Editing a nanobody against a putative pterin-4-alpha-carbinolamine dehydratase

The target is a putative pterin-4-alpha-carbinolamine dehydratase from Actinomycetes.

Target sequence: MGLLDDDRITAALTELDGWQRDGDAIAKTFTFSSFGAAMAFMAAAAPRIDEMDHHPEWSNVYDRVTVRLSSHDAGGITERDVTLATVLEQVSGTVP

Starting nanobody, numbered sequentially rather than by an antibody scheme: QVQLQESGGGLVQAGGSLRLSCTTSGFLSSLYVHSWFRQAPGEEREFVGAIYGLLDLTDYADSVEGRFTISRDNAKNTFYLQMNSLKTEDTAVYYCARGVPVGDRDLRGARFDVWGQGTQVTVSS

Predicted structure:
């Protein structure tokens, strides 16, 4: 199942700069140099997200992408949410 | 820049045990896949095993499963390969590596971008 207890969620968040717990989810707003860069981030992330078959709730406003990760089938935050956050951080580092 | 350094290699008789250590120059992060690979002379580098995540997910090559165990000690920024019931075919240079996960189900498919220098393990008959 991969459901994380509070201590493990806290540990994950200390390693995930800018991510915060939001109820049954973890969330971050990424800021890029432009709208084009924000779109490039989402496009680059898409095949990685498809590969995991674990999809974020996310939105874009101008140069920002707000991401919220949760596992509805598990009723909370799972290892898969932390894994996807890590993948998104890697992808964000490839975009200006 | 994170660096990895292996230690603990050496000569051991078949049936024996050996423990390899991989020390990271920075924090041993649960967000990365930490893995052991090995390479025998004239062969391609092959996956041995990996550990990942806050729940210590593990994966092992079929050839070592049941004999080798990966563990980690976050306080020492070190992860280990405990090798038991060693066979002569386990003779190789062993490398530790750190990779970015692709997903939570394919640890050997991680994108390994940091490698140690390697440590020789020789199993004599």

All structures and outcomes here are computed predictions, and none has been checked by experiment.

What does L31Y+R111E do to the starting nanobody, the first baseline? Binder L31, in CDR1, rests against target E15 and L16, while binder R111, in CDR3, lies against the similarly charged target R48.

Result: Predicted affinity is lower, and the mutant has no reliable pose. An acid near target R48 looks sensible, but any benefit may be outweighed by the bulkier tyrosine.

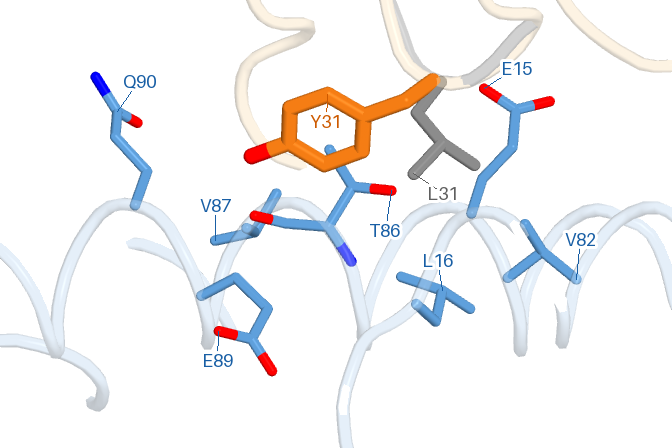
L31Y overlaid on the baseline pose near target E15 and L16, with the old side chain gray, the new one orange and target residues blue. Each close-up shows one of several predicted models, with close polar atoms joined by dashes; the text goes by what most predictions agree on, which may be fewer bonds.

How does L54N+R111M fare? Binder L54, in CDR2, touches target R8, A12 and V82, and its backbone hydrogen-bonds to target R8 and E79. Binder R111 meets target R48.

Result: The pair is predicted to be deleterious, and the binder's placement is uncertain. Polar asparagine may be a poor cover for target A12 and V82.

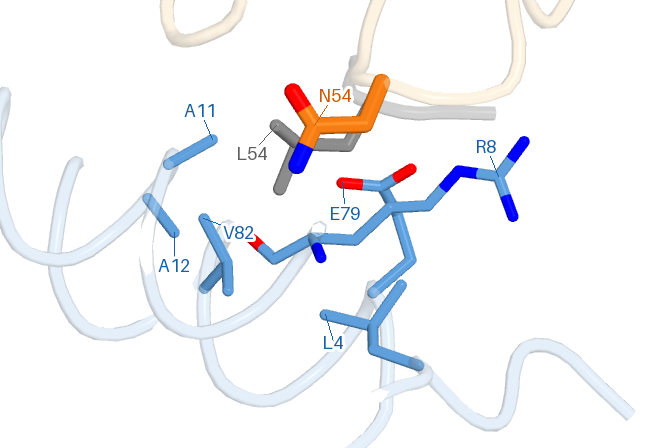
L54N overlaid on the baseline pose near target R8, A12 and V82.

What about S29R+P101S? Binder S29, in CDR1, hydrogen-bonds to target E15. Binder P101, in CDR3, sits against target T83 and T86, with a backbone hydrogen bond to target R48.

Result: The modelled interface deteriorates, leaving no trustworthy pose. Arginine may not fit where serine does, and removing proline may loosen CDR3.

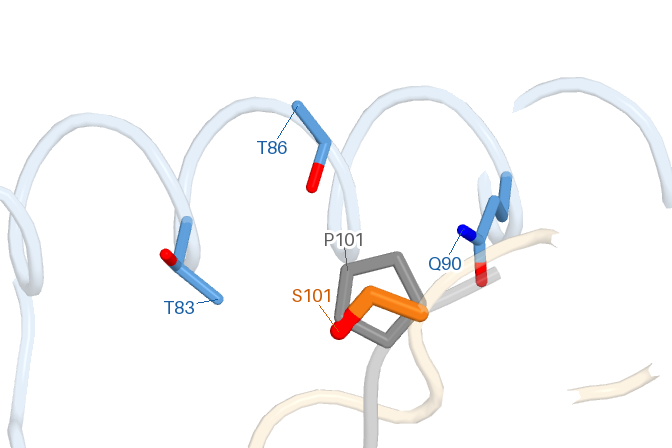
P101S beside target T83, T86 and Q90.

What happens with Y52N+G103R? Binder Y52, in CDR2, leans on target E79 and hydrogen-bonds to target T83. Binder G103, in CDR3, only grazes target M52 and T83.

Result: Predicted affinity is much higher, and this mutant becomes the baseline. Binder N52 has no lasting target contact, and R103 only brushes target E51, M52 and D53. Elsewhere, binder S30 gains a hydrogen bond to target E15, L31 reaches target A12, and Y32 meets target T86. Binder L54 loses its contact with target A12 and its backbone bond to target E79, and L55 leaves target L4.

The edited residues' own contacts do not explain the gain. Perhaps removing the tyrosine lets the loops settle differently, or the positive arginine suits its acidic surroundings.

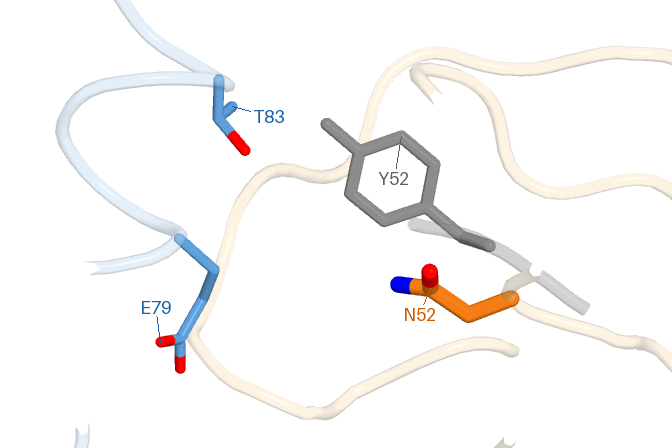
Y52N beside target E79 and T83.

How does L54K+R103H compare? Binder L54 now touches target V82 and keeps its backbone bond to target R8, while binder R103 skims target E51, M52 and D53.

Result: The modelled interface deteriorates sharply, with no dependable pose. Lysine may put a charge on a nonpolar spot, and mostly neutral histidine would be less attracted to the nearby acids.

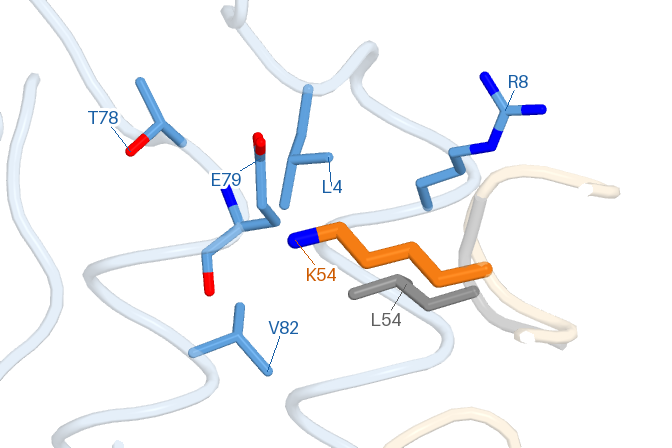
L54K overlaid on the baseline pose near target L4, R8 and V82.

What comes of F27L+L31E, both in CDR1? Binder F27 lies against target E15, and binder L31 against target A12, E15 and L16.

Result: Predicted affinity is far lower, and the binder cannot be placed reliably. The new glutamate may be repelled by target E15, although losing the aromatic ring could also matter.

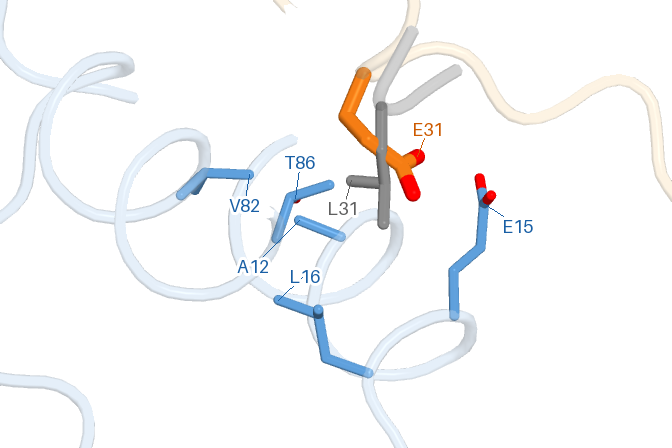
L31E overlaid on the baseline pose near target A12, E15 and L16.

What is the effect of V100T+R111S in CDR3? Binder V100 lightly brushes target R48, T83, T86, V87 and Q90. Binder R111 still lies against target R48 and now forms a salt bridge with target E51.

Result: These edits are predicted to be strongly deleterious, and no clear pose emerges. Serine cannot replace the salt bridge or arginine's long chain, which may explain part of the loss.

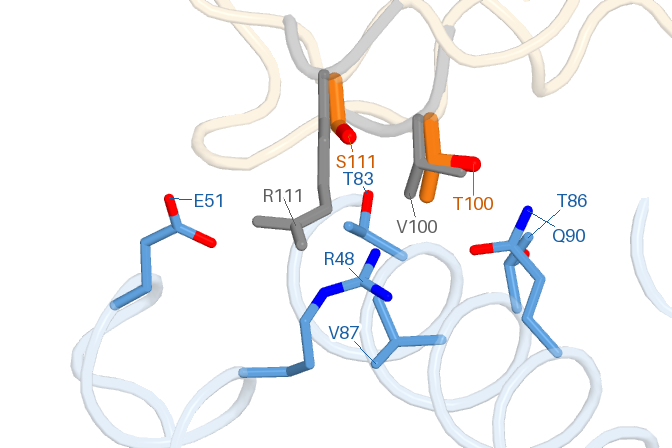
V100T+R111S overlaid on the baseline pose near target R48, E51, V87 and Q90.

How does the design respond to S29V+V102F? Binder S29 hydrogen-bonds to target E15, and binder V102, in CDR3, rests on target E51.

Result: Predicted affinity is much lower, with the pose left in doubt. Valine lacks serine's hydrogen-bonding hydroxyl, and phenylalanine may be too large for its site.

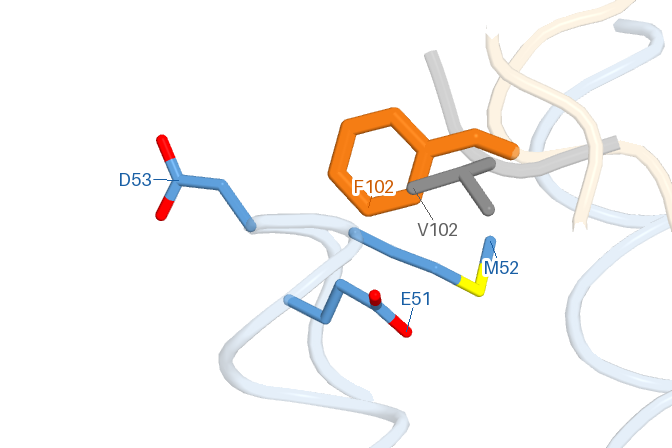
V102F overlaid on the baseline pose near target E51, M52 and D53.

What about L31S+V102I? Binder L31 covers target A12, E15 and L16, while binder V102 contacts target E51.

Result: The modelled interface deteriorates greatly, and no pose is convincing. Serine gives up most of leucine's nonpolar surface, a plausible cause, though the modest enlargement to isoleucine may contribute.

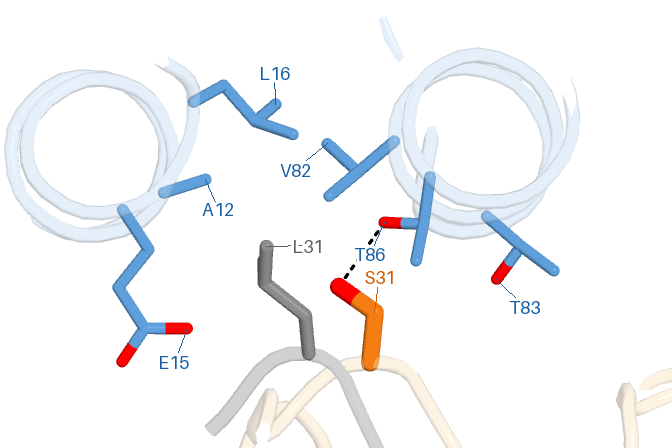
L31S beside target A12, E15 and L16.

What does V102T+D104T do in CDR3? Binder V102 touches target E51, and binder D104 lies against target E79, another acid.

Result: The pair is predicted to be highly deleterious, despite removing a close approach of like charges. Without a reliable pose, the contacts offer no explanation.

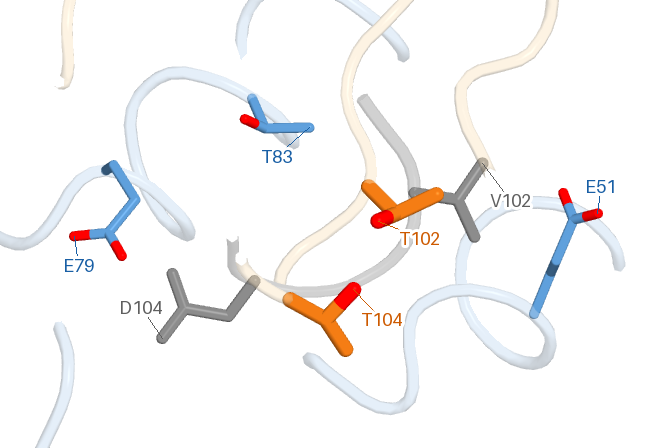
V102T+D104T overlaid on the baseline pose near target E51, E79 and T83.

How does L54F+R111F fare? Binder L54 touches target V82 and bonds through its backbone to target R8. Binder R111 sits against target R48 and pairs with target E51.

Result: The modelled interface improves, and both edits join the baseline. Binder F54 keeps the backbone bond and spreads across target L4, R8, A12 and V82. Binder F111 rests on target R48 without the like charge, but gives up the salt bridge. Binder V100 settles against target V87 and Q90, and R105 gains a salt bridge to target E79, which binder D104 no longer crowds. Binder L31 leaves target A12, and D56 loses a salt bridge to target R8.

Fuller nonpolar packing and less repulsion are likely reasons, but neither edit can be credited alone.

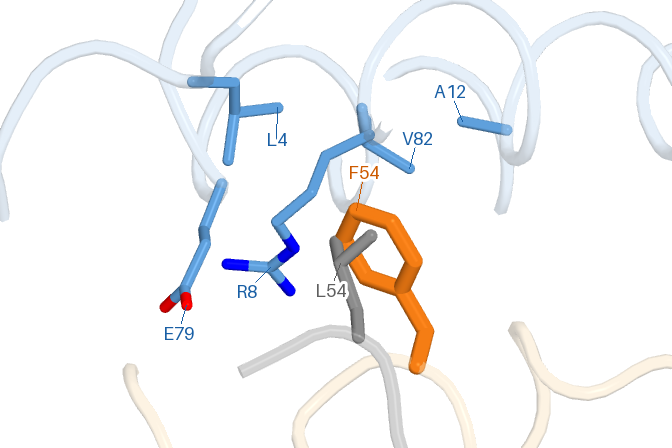
L54F beside target L4, R8, A12 and V82.

What happens with L31D+L55P? Binder L31 now contacts target E15, L16 and V82, and binder L55, in CDR2, leans on target E79.

Result: Predicted affinity is far lower, and the placement becomes unreliable. Aspartate probably suits neither the nonpolar patch nor target E15, while proline may distort CDR2.

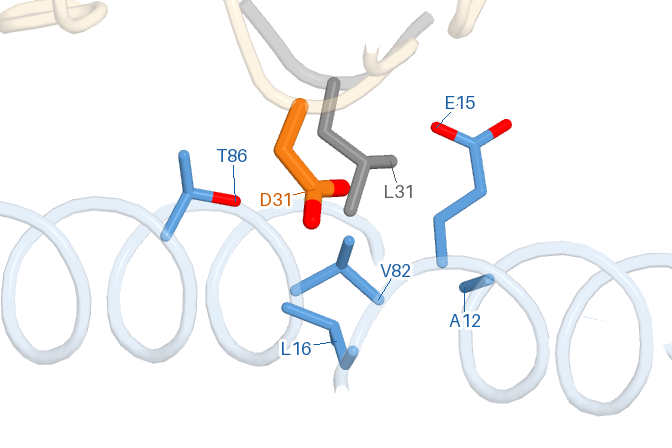
L31D overlaid on the baseline pose near target E15, L16 and V82.

What follows from R98I+F111Q? Binder R98, in CDR3, just reaches target Q90, and binder F111 lies on target R48.

Result: This combination is predicted to be strongly deleterious. Binder I98 makes no persistent target contact, while Q111 touches and hydrogen-bonds to target R48. Binder R103 gains a hydrogen bond to the backbone of target E51, but D113 stops packing against target Q90. The new bonds may not repay the lost ring, or R98 may help shape the loop.

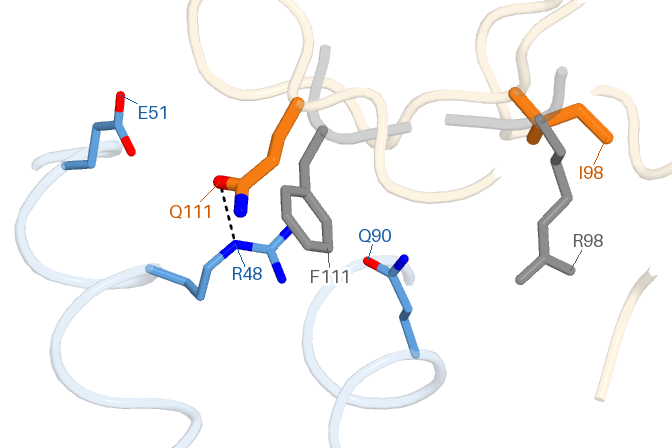
R98I+F111Q beside target R48, E51 and Q90.

How does R105H+F111E compare? Binder R105, in CDR3, touches target M1 and forms a salt bridge with target E79. Binder F111 covers target R48.

Result: The modelled interface deteriorates markedly. Binder H105 makes only a hydrogen bond to target E79, and P101 loses target T83. Binder E111 touches target R48 and bonds through its backbone to target Q90, but sits near target E51. The lost salt bridge and the neighbouring acids could both be costly.

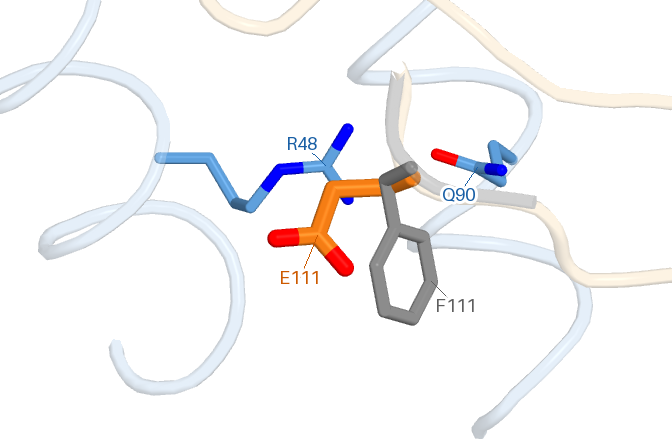
F111E beside target R48 and Q90.

What about Y32S+F111L? Binder Y32, in CDR1, rests against target T86, and binder F111 against target R48.

Result: Predicted affinity is much lower. Binder S32 has no stable target contact, although L111 still meets target R48 and R103 gains packing against target E51. The smaller side chains probably cover less of the target than the rings do.

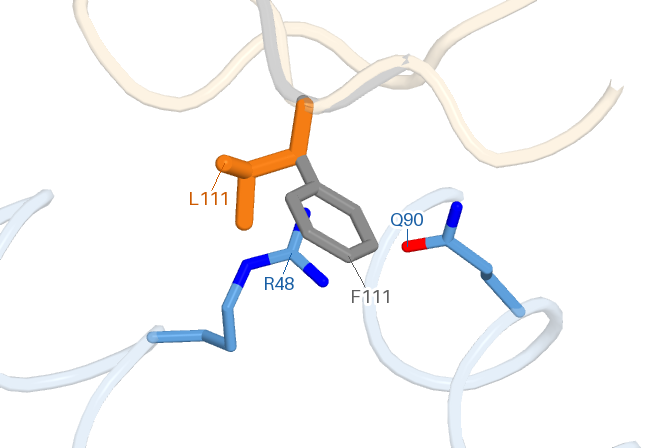
F111L beside target R48 and Q90.

What does S29T+L31N do? Binder S29 hydrogen-bonds to target E15, and binder L31 nestles among target E15, L16 and V82.

Result: The edits are predicted to be severely deleterious, with no credible pose. Threonine keeps a hydroxyl, so the polar asparagine seems the likelier cause, though the two are not tested apart.

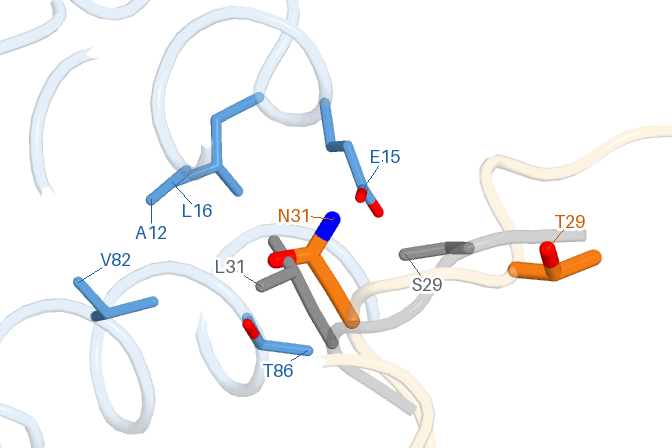
S29T+L31N overlaid on the baseline pose near target E15, L16 and V82.

What comes of F54W+F111D? Binder F54 spans target L4, R8, A12 and V82, with a backbone bond to target R8. Binder F111 touches target R48.

Result: The modelled interface deteriorates substantially. Binder W54 keeps those neighbours, adds target E79 and hydrogen-bonds to the backbone of target R8. Binder D111 forms a salt bridge with target R48, L31 regains target A12, and R105 leaves target M1. These mostly attractive contacts do not explain the drop, which might reflect tryptophan's bulk or the cost of stripping water from aspartate.

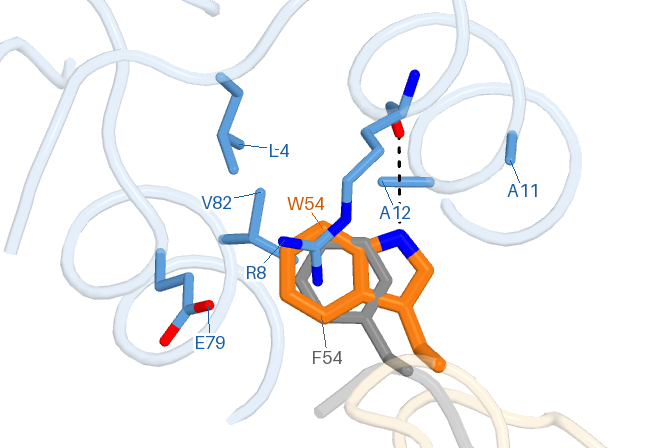
F54W beside target L4, R8, A12, E79 and V82.

How does the design respond to D104Y+D113T in CDR3? Binder D104 now touches target M1 and forms a salt bridge with target R80. Binder D113 contacts and hydrogen-bonds to target Q90.

Result: Predicted affinity is far lower. Binder Y104 lies against target E79 and R80 and hydrogen-bonds to the former, while T113 hardly reaches target Q90. Binder V100 loses target T86, and R105 loses target M1. Giving up the aspartates' polar interactions is a plausible cause.

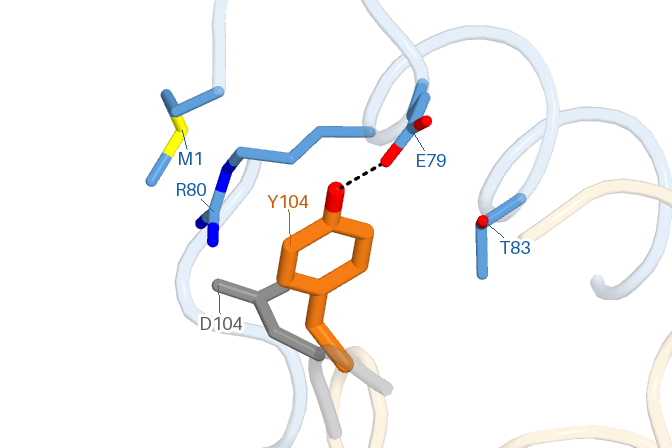
D104Y beside target M1, E79 and R80.

What is the effect of R103S+F111R? Binder R103 now forms a salt bridge with target E51, and binder F111 rests on target R48.

Result: The pair is predicted to be strongly deleterious. Binder S103 has no consistent target contact, and the restored R111 pairs with target E51 but again crowds the positive target R48. Binder D104 and R105 lose their salt bridges to target R80 and E79, and R105 also leaves target M1. This suggests that the charged contacts of CDR3 depend on one another.

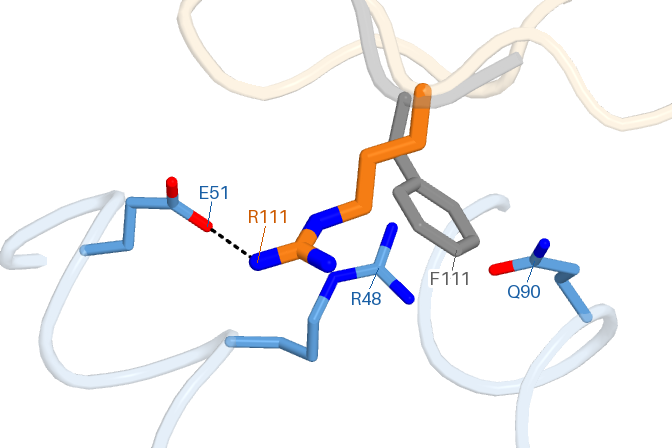
F111R beside target R48, E51 and Q90.

The best design overall carries Y52N+L54F+G103R+R111F. Its predicted affinity is much higher than that of the starting nanobody, and its interface is modelled with confidence.

Final sequence: QVQLQESGGGLVQAGGSLRLSCTTSGFLSSLYVHSWFRQAPGEEREFVGAINGFLDLTDYADSVEGRFTISRDNAKNTFYLQMNSLKTEDTAVYYCARGVPVRDRDLRGAFFDVWGQGTQVTVSS

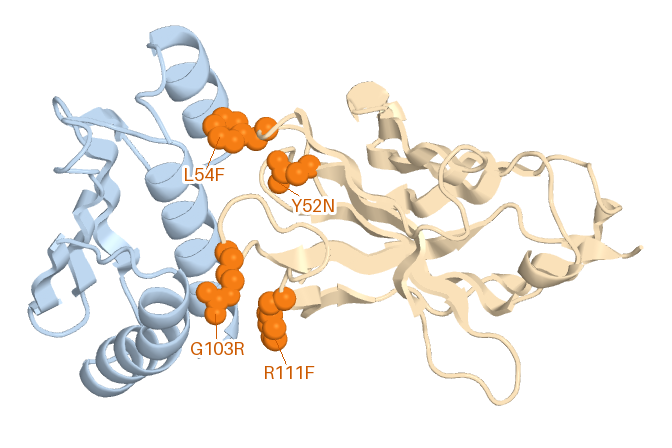
The whole final complex, with the target pale blue, the binder pale orange and the side chains changed by Y52N+L54F+G103R+R111F as orange spheres.

What does this target want from a binder? Every mutant carries two edits, so preferences at single positions are inferences. The predictions favor nonpolar side chains of suitable size on the patch around target L4, A12, L16 and V82: leucine at binder position 31 and phenylalanine at 54. Nearby, they favor small hydrogen-bonding residues, binder S29 and S30, facing target E15, with the rings of binder F27 and Y32 against target E15 and T86. Binder position 52 need not touch the target.

In CDR3, the predictions favor compact binder V100, P101 and V102 against the target's helices, followed by matched charges: binder R103, D104 and R105 opposite target E51, R80 and E79, respectively. Phenylalanine at binder position 111 covers target R48, and binder D113 hydrogen-bonds to target Q90. The predictions argue against polar or charged replacements at binder positions 31 and 54, against breaking the CDR3 salt bridges, and against trading the ring at 111 for a hydrogen bond or salt bridge to target R48.